# An antibody Fv against the death effector domain of human caspase-8

Target, the caspase-8 death effector domain: DFSRNLYDIGEQLDSEDLASLKFLSLDYIPQRKQEPIKDALMLFQRLQEKRMLEESNLSFLKELLFRINRLDLLITYLN

Starting Fv: VH: EVQLVQSGAEVKKPGESLKISCKGSGYTSTKFTVGWVRQMPGKGLEWMGIINDDGSVIRYSPSFQGQVTISADKSITTAYLQWSSLKASDTAMYYCARWDYDENDSKPHWGQGTLVTVSS VL: DIVMTQTPLSSPVTLGQPASISCRSSQSLVLSYDINLLYWLQQRPGQPPRLLIYEGSNRASGVPDRFSGSGAGTDFTLKISRVEAEDVGVYYCMQIFEYPLTFGGGTKVEIK

Predicted complex (target, then binder):
Amino acid sequence: DFSRNLYDIGEQLDSEDLASLKFLSLDYIPQRKQEPIKDALMLFQRLQEKRMLEESNLSFLKELLFRINRLDLLITYLN
Amino acid sequence: EVQLVQSGAEVKKPGESLKISCKGSGYTSTKFTVGWVRQMPGKGLEWMGIINDDGSVIRYSPSFQGQVTISADKSITTAYLQWSSLKASDTAMYYCARWDYDENDSKPHWGQGTLVTVSS
Amino acid sequence: DIVMTQTPLSSPVTLGQPASISCRSSQSLVLSYDINLLYWLQQRPGQPPRLLIYEGSNRASGVPDRFSGSGAGTDFTLKISRVEAEDVGVYYCMQIFEYPLTFGGGTKVEIK
């Protein structure tokens, strides 16, 4: 289930992971708009609003997880 | 120093149950994935399924869904592969592979293999 | 499921000569421009698989530099520049881009 997988991934991401994800997302979510993003689920919501994260398009999330050394989450939760 | 050690060879009869193990030692990572791979005599490698470190997520390859049970016991860093009723066609070498996500996040380590022979 | 197709099935090679193994995937394995989630394994007779190449082109620790991986997207190649007796075995490509994880059918390298 797409929503369940995002929830589970978000629970596994710590504050250092979140900071890295926010940095890597700057092309889509400008720094000023990142201030209220306090956890990974909020970040995923914003990426979905930008059409960078959808059930049919997981490419960006997969790249993000790989680049922050969280390949474990890619293998465990994503198709 | 890093080791992934599988349980010993098994000779069984059709219909019997079996549980084989894959134990890790010397690892410092708290985040890891274990996968099980079958190699039938003279054949190639096939992924059977994967399990994360605490066993909360288990994914089976389609042809193995419902055929085996994969489980884990994080307290002793061990993953298991289990059959409730063995068939002769289960005769194979079984390997475990482990992704250790500290410094080698994409590089699996391989166990030595467990030969399972099922014959009347 | 991503299908991984290896050619050739068997590669008899004279000692000291090069060997080249192809792996084609049924869909792209590109995660980003320079990252492909494609892996090469070696299985010597009677032994478990051993990682040779990860992420398309990076040699694993302890792997001699006569082994090299190249390619991207759907087409990948493993090359052995000068085959040695210890290189006899079966070579597999493997993808972790999409579940279920899959292997190629294997390529047997042998000395003729």
């Amino acid at each position: 289930d797409f929503s369940r997988n995002l929830y589970d991934i978000g629970e596994q991401l710590d504050s250092e992971d979140l900071a890295s994800l926010k940095f890597l997302s700057l092309d889509y979510i400008p720094q000023r708009k990142q201030e209220p993003i306090k956890d990974a689920l909020m970040l995923f919501q914003r990426l979905q609003e930008k059409r960078m994260l959808e059930e049919s398009n997981l490419s960006f999330l997969k790249e993000l997880l790989f680049r922050i050394n969280r390949l474990d989450l890619l293998i465990t939760y994503l198709n | 120093e890093v080791q992934l050690v599988q349980s010993g060879a098994e000779v069984k009869k059709p219909g019997e149950s079996l549980k084989i193990s894959c134990k890790g030692s010397g690892y410092t990572s708290t985040k890891f994935t274990v996968g099980w791979v079958r190699q039938m005599p003279g054949k190639g490698l096939e992924w059977m399924g994967i399990i994360n470190d605490d066993g909360s997520v288990i994914r089976y390859s389609p042809s193995f869904q419902g055929q085996v049970t994969i489980s884990a016991d994080k307290s002793i860093t061990t993953a298991y592969l289990q059959w409730s009723s063995l068939k002769a066609s289960d005769t194979a070498m079984y390997y475990c592979a482990r992704w250790d996500y500290d410094e080698n996040d994409s590089k699996p380590h391989w166990g030595q293999g467990t030969l399972v022979t099922v014959s009347s | 499921d991503i299908v991984m197709t290896q050619t050739p099935l068997s590669s008899p090679v004279t000692l000291g000569q090069p060997a080249s193994i192809s792996c084609r995937s049924s869909q792209s394995l590109v995660l980003s421009y320079d990252i492909n989630l494609l892996y090469w394994l070696q299985q010597r007779p009677g032994q478990p698989p051993r990682l040779l190449i990860y992420e398309g082109s990076n040699r694993a620790s302890g792997v001699p530099d006569r082994f090299s991986g190249s390619g991207a997207g759907t087409d990948f190649t493993l090359k052995i520049s000068r085959v040695e007796a210890e290189d006899v075995g079966v070579y597999y490509c493997m993808q972790i881009f999409e579940y279920p994880l899959t292997f190629g059918g294997g390529t047997k390298v042998e000395i003729k």

The site runs from a helix carrying target Ser59, Lys62, Glu63, Phe66 and Arg67, through a loop at Asn69 and Arg70, into a helix carrying Leu71, Asp72, Ile75, Thr76 and Tyr77, and ends at Leu78 and Asn79. Initially, the light chain covers the first helix, while the heavy chain lies mainly along the second.

Residues are numbered sequentially along each chain, without an antibody numbering scheme. All structures and binding effects described here are computed predictions, and none is an experimental measurement.

## CDR-H3 and CDR-L1 across the site

The first variant combines heavy-chain Tyr101Lys with light-chain Tyr39Ile and is predicted to be neutral. Heavy-chain Tyr101 rests against target Asp72, whereas the lysine forms salt bridges with target Asp14 and Asp17 but also lies against the positive Arg70. Light-chain position 39 gives up a marginal contact with target Leu71, and heavy-chain Arg59 loses hydrogen bonds. Gains and losses may cancel, and the starting Fv remains the parent sequence.

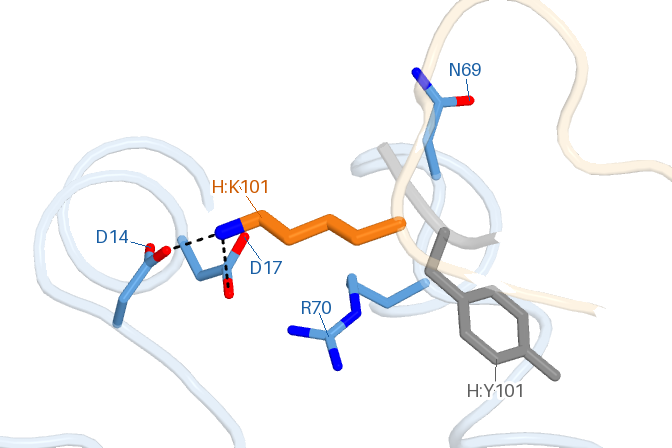
Heavy-chain Tyr101Lys with the old binder laid onto the new pose, showing the old side chain in gray, the new one in orange, and target Asp14, Asp17, Asn69 and Arg70 in blue. Throughout, dashed lines are the polar contacts of just the one model drawn; the description keeps to bonds found in a majority of the models.

Light-chain Ser32His with light-chain Ile96Met is predicted to impair binding severely. In the parent sequence, the serine sits against target Glu63 and hydrogen-bonds to Arg67, while the isoleucine contacts target Leu71. The variant cannot be placed reliably on the target, so its contacts offer no explanation, and neither substitution can be blamed alone. Both are dropped.

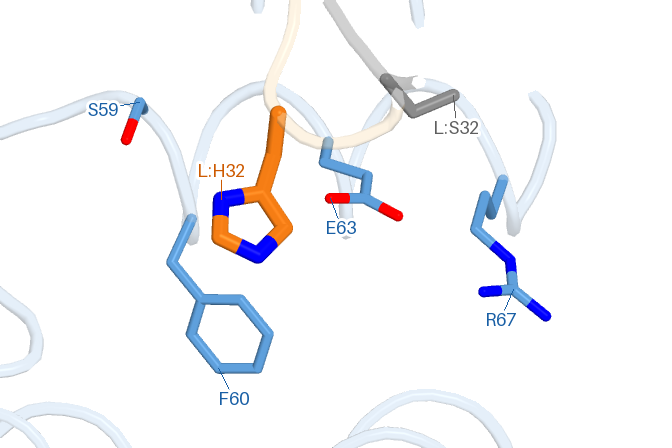
Light-chain Ser32His with target Ser59, Phe60, Glu63 and Arg67.

Heavy-chain Tyr101Asn is predicted to be beneficial. The residue leaves target Asp72 and settles against Asn69, hydrogen-bonding to it through its own backbone. Meanwhile, heavy-chain Thr33 gains a hydrogen bond to the target Asp72 backbone, and heavy-chain Asn52 meets target Thr76. Removing the bulky ring may let the heavy chain sit more closely along this helix. This variant becomes the parent sequence.

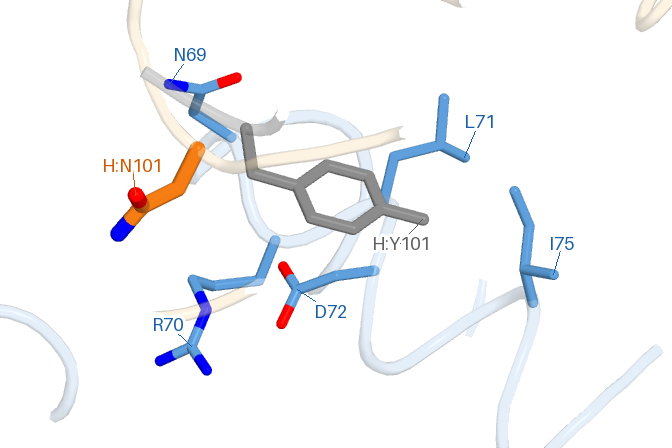
Heavy-chain Tyr101Asn with target Asn69, Arg70, Asp72 and Ile75.

## The Ile75 helix and its surroundings

With heavy-chain Lys31Arg, predicted binding is essentially unchanged. The lysine only grazes target Gln12, Arg70 and Asp72. Arginine hydrogen-bonds to Gln12 but brings its positive charge against Arg70, and light-chain Phe97 loses a backbone hydrogen bond to target Lys62. The trade appears even, and lysine stays.

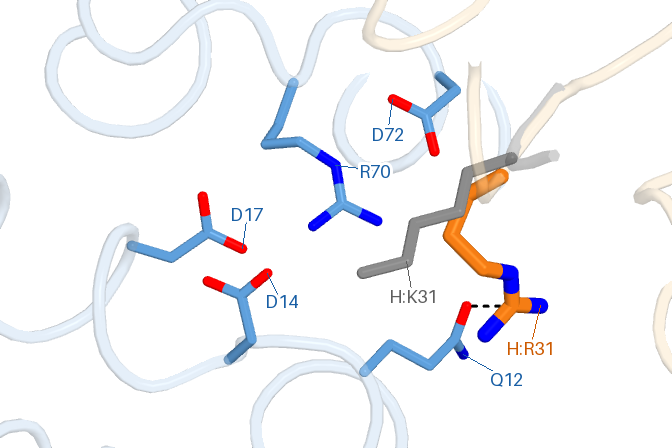
Heavy-chain Lys31Arg with target Gln12, Arg70 and Asp72.

For heavy-chain Thr33Ser together with heavy-chain Trp99His, the predicted effect is strongly negative. The threonine hydrogen-bonds to target Thr76 and the Asp72 backbone, and the tryptophan covers target Leu71 and Ile75. No dependable binding mode emerges for the variant, which is discarded. A smaller, more polar histidine would plausibly cover that hydrophobic patch poorly, but the loss of threonine's methyl group may also matter.

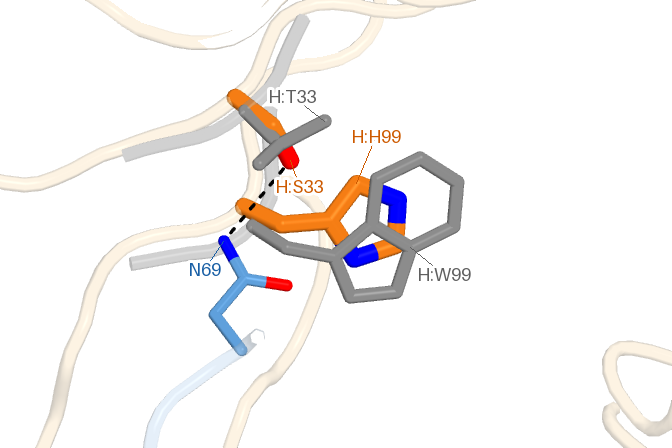
Heavy-chain Thr33Ser and Trp99His with target Asn69, the old binder overlaid on the new pose.

Pairing heavy-chain Asn101Gln with light-chain Ser32Tyr is predicted to be neutral. Glutamine stays against target Asn69 but now hydrogen-bonds to Asp72 instead. Tyrosine gives up serine's bond to target Arg67, spreads over Met52, Ser59, Phe60 and Glu63, and hydrogen-bonds to target Tyr28. The Fv shifts and heavy-chain Thr33 loses its hydrogen bonds, which may offset the broader light-chain contact. The parent sequence is retained.

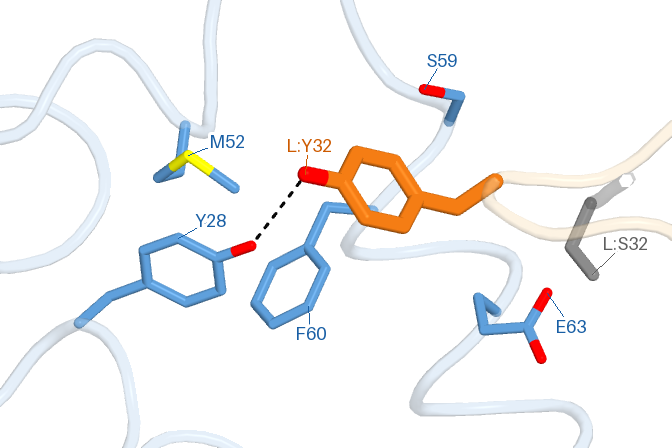
Light-chain Ser32Tyr with target Tyr28, Met52, Phe60 and Glu63, the old binder overlaid on the new pose.

Light-chain Tyr99Ser is predicted to be deleterious. Tyrosine only brushes target Asn79, while serine lies against target Ile75 and forms a backbone-to-backbone hydrogen bond with it. The Fv moves, bringing CDR-H2 to target Gln12 and breaking the hydrogen bonds of heavy-chain Thr33. The new contacts apparently do not repay that rearrangement, so tyrosine is kept.

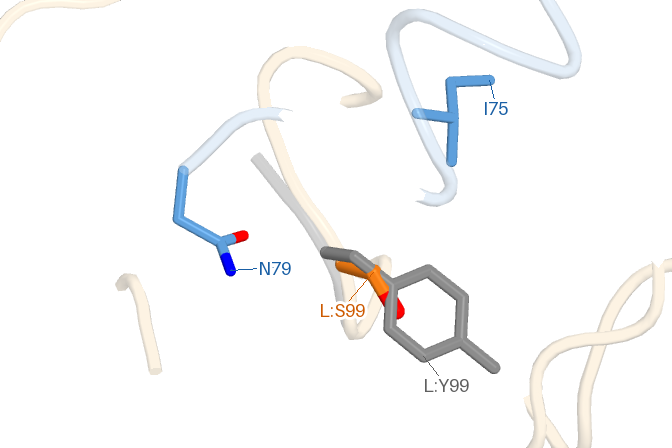
Light-chain Tyr99Ser with target Ile75 and Asn79, the old binder overlaid on the new pose.

## The target loops at Asn69 and Leu78

Heavy-chain Glu103Gly with light-chain Val30Arg is predicted to improve binding. Heavy-chain position 103 skims target Asn69 before and after, and light-chain position 30 has no persistent contact in either form. Elsewhere, heavy-chain Thr33 gains contact with target Ile75, light-chain Ile35 meets target Arg67, and light-chain Tyr99 bonds backbone to backbone with target Asn79. Heavy-chain Arg59 loses its bond to target Ile75, and light-chain Ile96 leaves target Leu71.

Direct contacts do not explain the gain. Loop flexibility or overall charge could contribute, but neither substitution can be credited separately. Both enter the parent sequence.

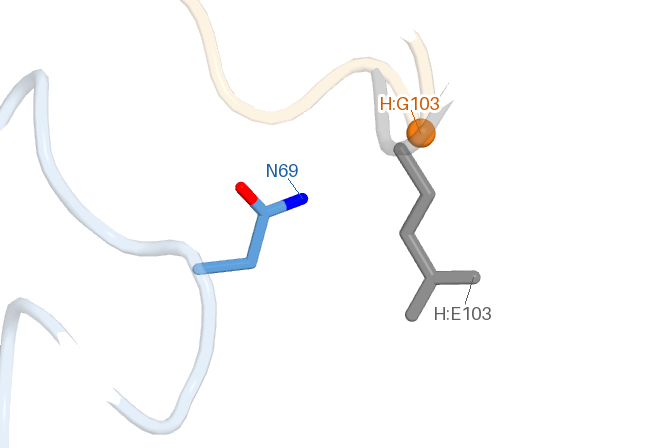
Heavy-chain Glu103Gly with target Asn69.

After heavy-chain Arg59Ser, predicted binding is greatly reduced. Arginine hydrogen-bonds to the backbone of target Thr76 and Leu78, a good match because the end of a helix exposes carbonyl oxygens. The much shorter serine bonds only to Thr76. The Fv repositions, and although heavy-chain Lys31 gains salt bridges to target Asp14 and Asp17, heavy-chain Thr33 loses its hold on the helix. Arginine's reach probably anchors the original orientation, and it is retained.

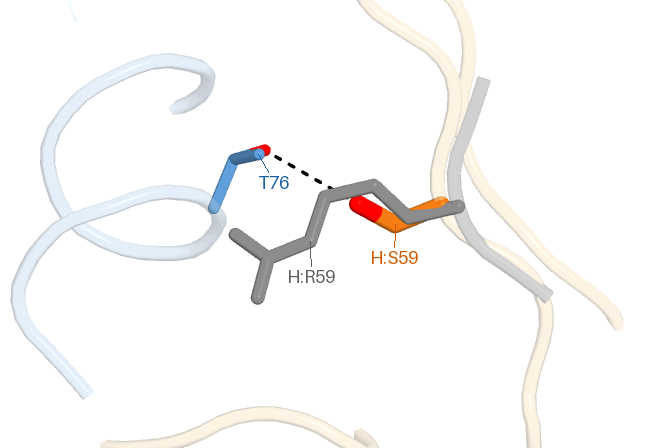
Heavy-chain Arg59Ser with target Thr76, the old binder overlaid on the new pose.

Heavy-chain Asn101Ser is predicted to be strongly deleterious. Asparagine now lies against target Arg70 while keeping its backbone bond to Asn69. Serine preserves that bond and adds others to target Asn69 and the backbone of Phe66 and Arg67. Yet the Fv shifts, and heavy-chain Thr33 lets go of target Asp72, Ile75 and Thr76. The small side chain may satisfy its local partners at the expense of the wider fit, so asparagine stays.

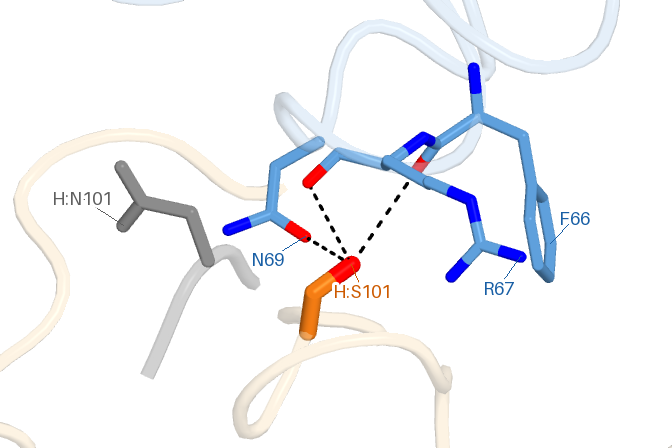
Heavy-chain Asn101Ser with target Phe66, Arg67 and Asn69, the old binder overlaid on the new pose.

## The CDR-L1 and CDR-H1 flanks

Light-chain Asp34Gly leaves predicted binding about the same. Aspartate forms a salt bridge with target Arg67, and glycine makes no lasting contact. Light-chain Ser32 trades target Glu63 and Arg67 for hydrogen bonds to target Ser59, while light-chain Tyr33 bonds to target Tyr28. The loop seems able to compensate with other polar partners, but the substitution is not carried forward.

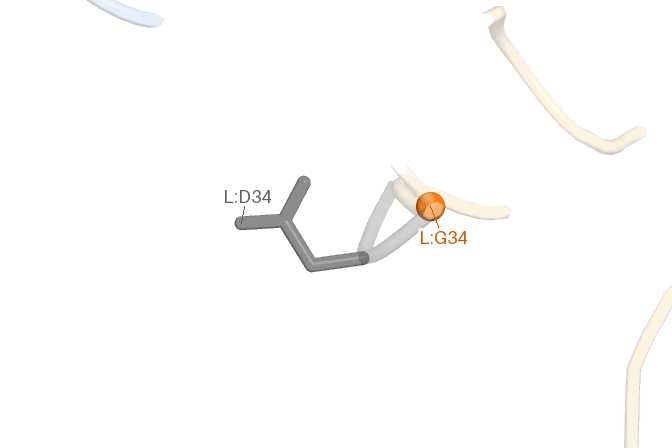
Light-chain Asp34Gly, the old binder overlaid on the new pose, with no target residue near enough to draw.

Heavy-chain Lys31Arg combined with heavy-chain Asp105Glu is predicted to impair binding. Lysine rests on target Arg70, and arginine again adds a hydrogen bond to target Gln12 while placing its charge near Arg70. Neither acid at position 105 engages the target steadily. Heavy-chain Thr33 and Ile50 both lose contact with target Ile75. Because Lys31Arg alone is neutral in an earlier parent sequence, the cost could come from Asp105Glu, the combination or the changed background. Neither substitution is kept.

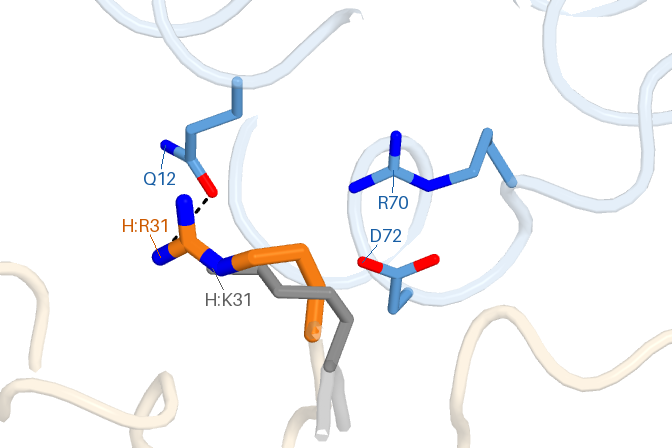
Heavy-chain Lys31Arg with target Gln12, Arg70 and Asp72.

The predicted effect of light-chain Leu31Ser is strongly negative. Leucine lies across target Ser59, Lys62 and Glu63, whereas the serine variant has no trustworthy modelled position. Even charged side chains have nonpolar stems, and leucine probably covers these in a way that a small hydroxyl-bearing residue cannot. Leucine remains.

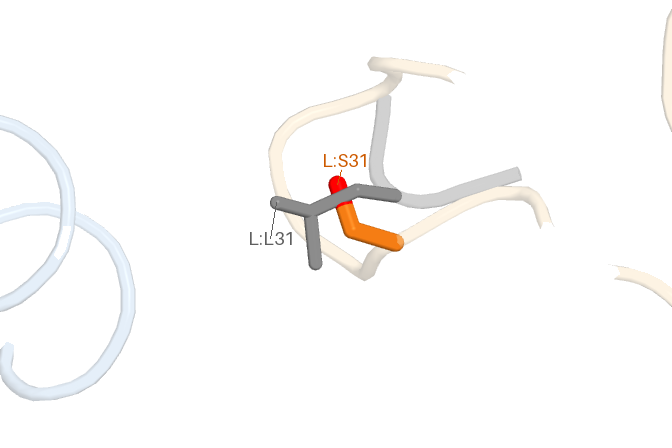
Light-chain Leu31Ser, the old binder overlaid on the new pose, with no target residue near enough to draw.

Heavy-chain Phe32His is predicted to impair binding greatly. Both rings make only glancing contact with target Asp72, so the local contacts do not account for the result. Elsewhere, despite some new contacts, heavy-chain Thr33 leaves target Ile75 and heavy-chain Arg59 loses its bond to target Leu78. Phenylalanine may support the shape of CDR-H1 from within, and it stays.

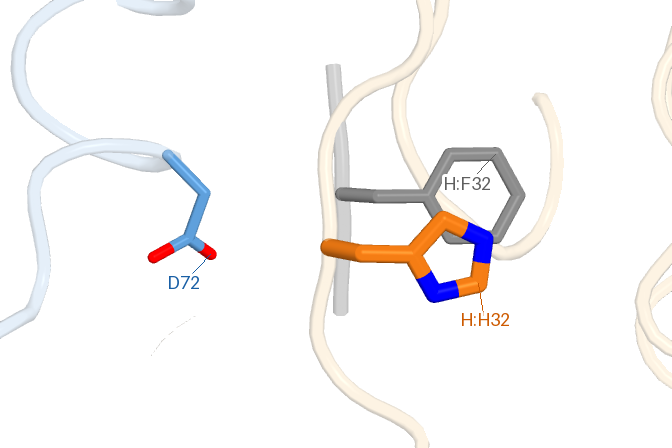
Heavy-chain Phe32His with target Asp72.

## The light chain at target Phe66 and Asn79

With light-chain Glu55Ile, predicted binding is improved. Both side chains lie against target Phe66, and no new contacts appear. Light-chain Leu37 even loses contact with that ring, as does light-chain Ser32 with target Glu63. The likely gain is chemical, since isoleucine offers the ring a nonpolar surface without the cost of partly burying a carboxylate. The substitution joins the parent sequence.

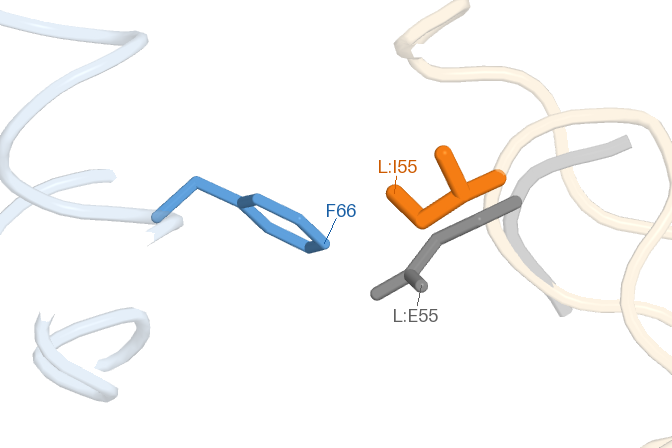
Light-chain Glu55Ile with target Phe66.

Light-chain Tyr99Ser, made in this newer background, is predicted to be deleterious. Tyrosine now has a backbone-to-backbone hydrogen bond with target Asn79, whereas serine merely rests against that residue. Heavy-chain Ile50 also loses target Ile75 and Thr76, and heavy-chain Arg59 changes backbone partners. Both serine variants suggest that the ring helps position the neighbouring loops, and tyrosine is retained.

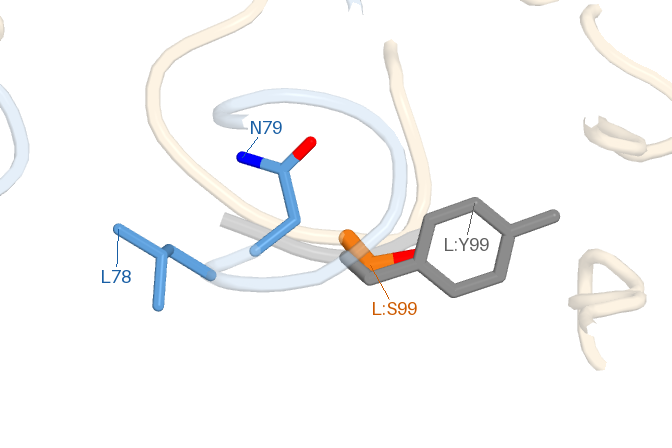
Light-chain Tyr99Ser with target Leu78 and Asn79.

## The whole interface

The best design carries heavy-chain Tyr101Asn and Glu103Gly with light-chain Val30Arg and Glu55Ile. Its predicted binding is greatly improved over the starting Fv, and its interface is modelled with confidence.

Final Fv: VH: EVQLVQSGAEVKKPGESLKISCKGSGYTSTKFTVGWVRQMPGKGLEWMGIINDDGSVIRYSPSFQGQVTISADKSITTAYLQWSSLKASDTAMYYCARWDNDGNDSKPHWGQGTLVTVSS VL: DIVMTQTPLSSPVTLGQPASISCRSSQSLRLSYDINLLYWLQQRPGQPPRLLIYIGSNRASGVPDRFSGSGAGTDFTLKISRVEAEDVGVYYCMQIFEYPLTFGGGTKVEIK

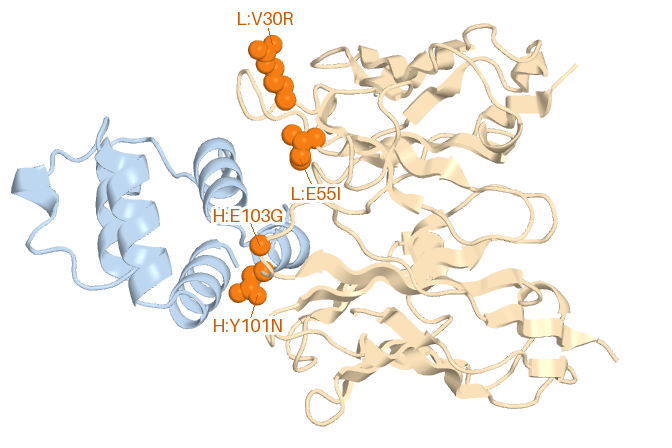
The final complex, with the target in pale blue, the binder in pale orange and the side chains that differ from the start as orange spheres.

The predictions favor nonpolar cover on both target helices. Heavy-chain Ile50, Val57 and Trp99 and light-chain Ile96 cover the surface formed by target Leu71, Ile75, Thr76 and Tyr77. Light-chain Ile35 and Ile55 meet target Phe66, where isoleucine is preferred to glutamate, and light-chain Leu31 covers target Ser59 and Lys62.

Around these patches, the favored polar residues are a long hydrogen-bond donor, arginine, at heavy-chain 59, threonine at heavy-chain 33 and a compact amide at heavy-chain 101. Light-chain Ser32 and Asp34 engage target Arg67, although some variants lose those bonds without a predicted penalty. Glycine at heavy-chain 103 and arginine at light-chain 30 are favored as a pair.

The predictions argue against shrinking heavy-chain Arg59, heavy-chain Asn101 or light-chain Leu31 to serine. They also favor keeping heavy-chain Phe32 and light-chain Tyr99, whose rings seem to matter more than their direct contacts suggest. Extra hydrogen bonds and salt bridges bring no predicted benefit here when heavy-chain Thr33 loses its hold on the target's Ile75 helix in exchange.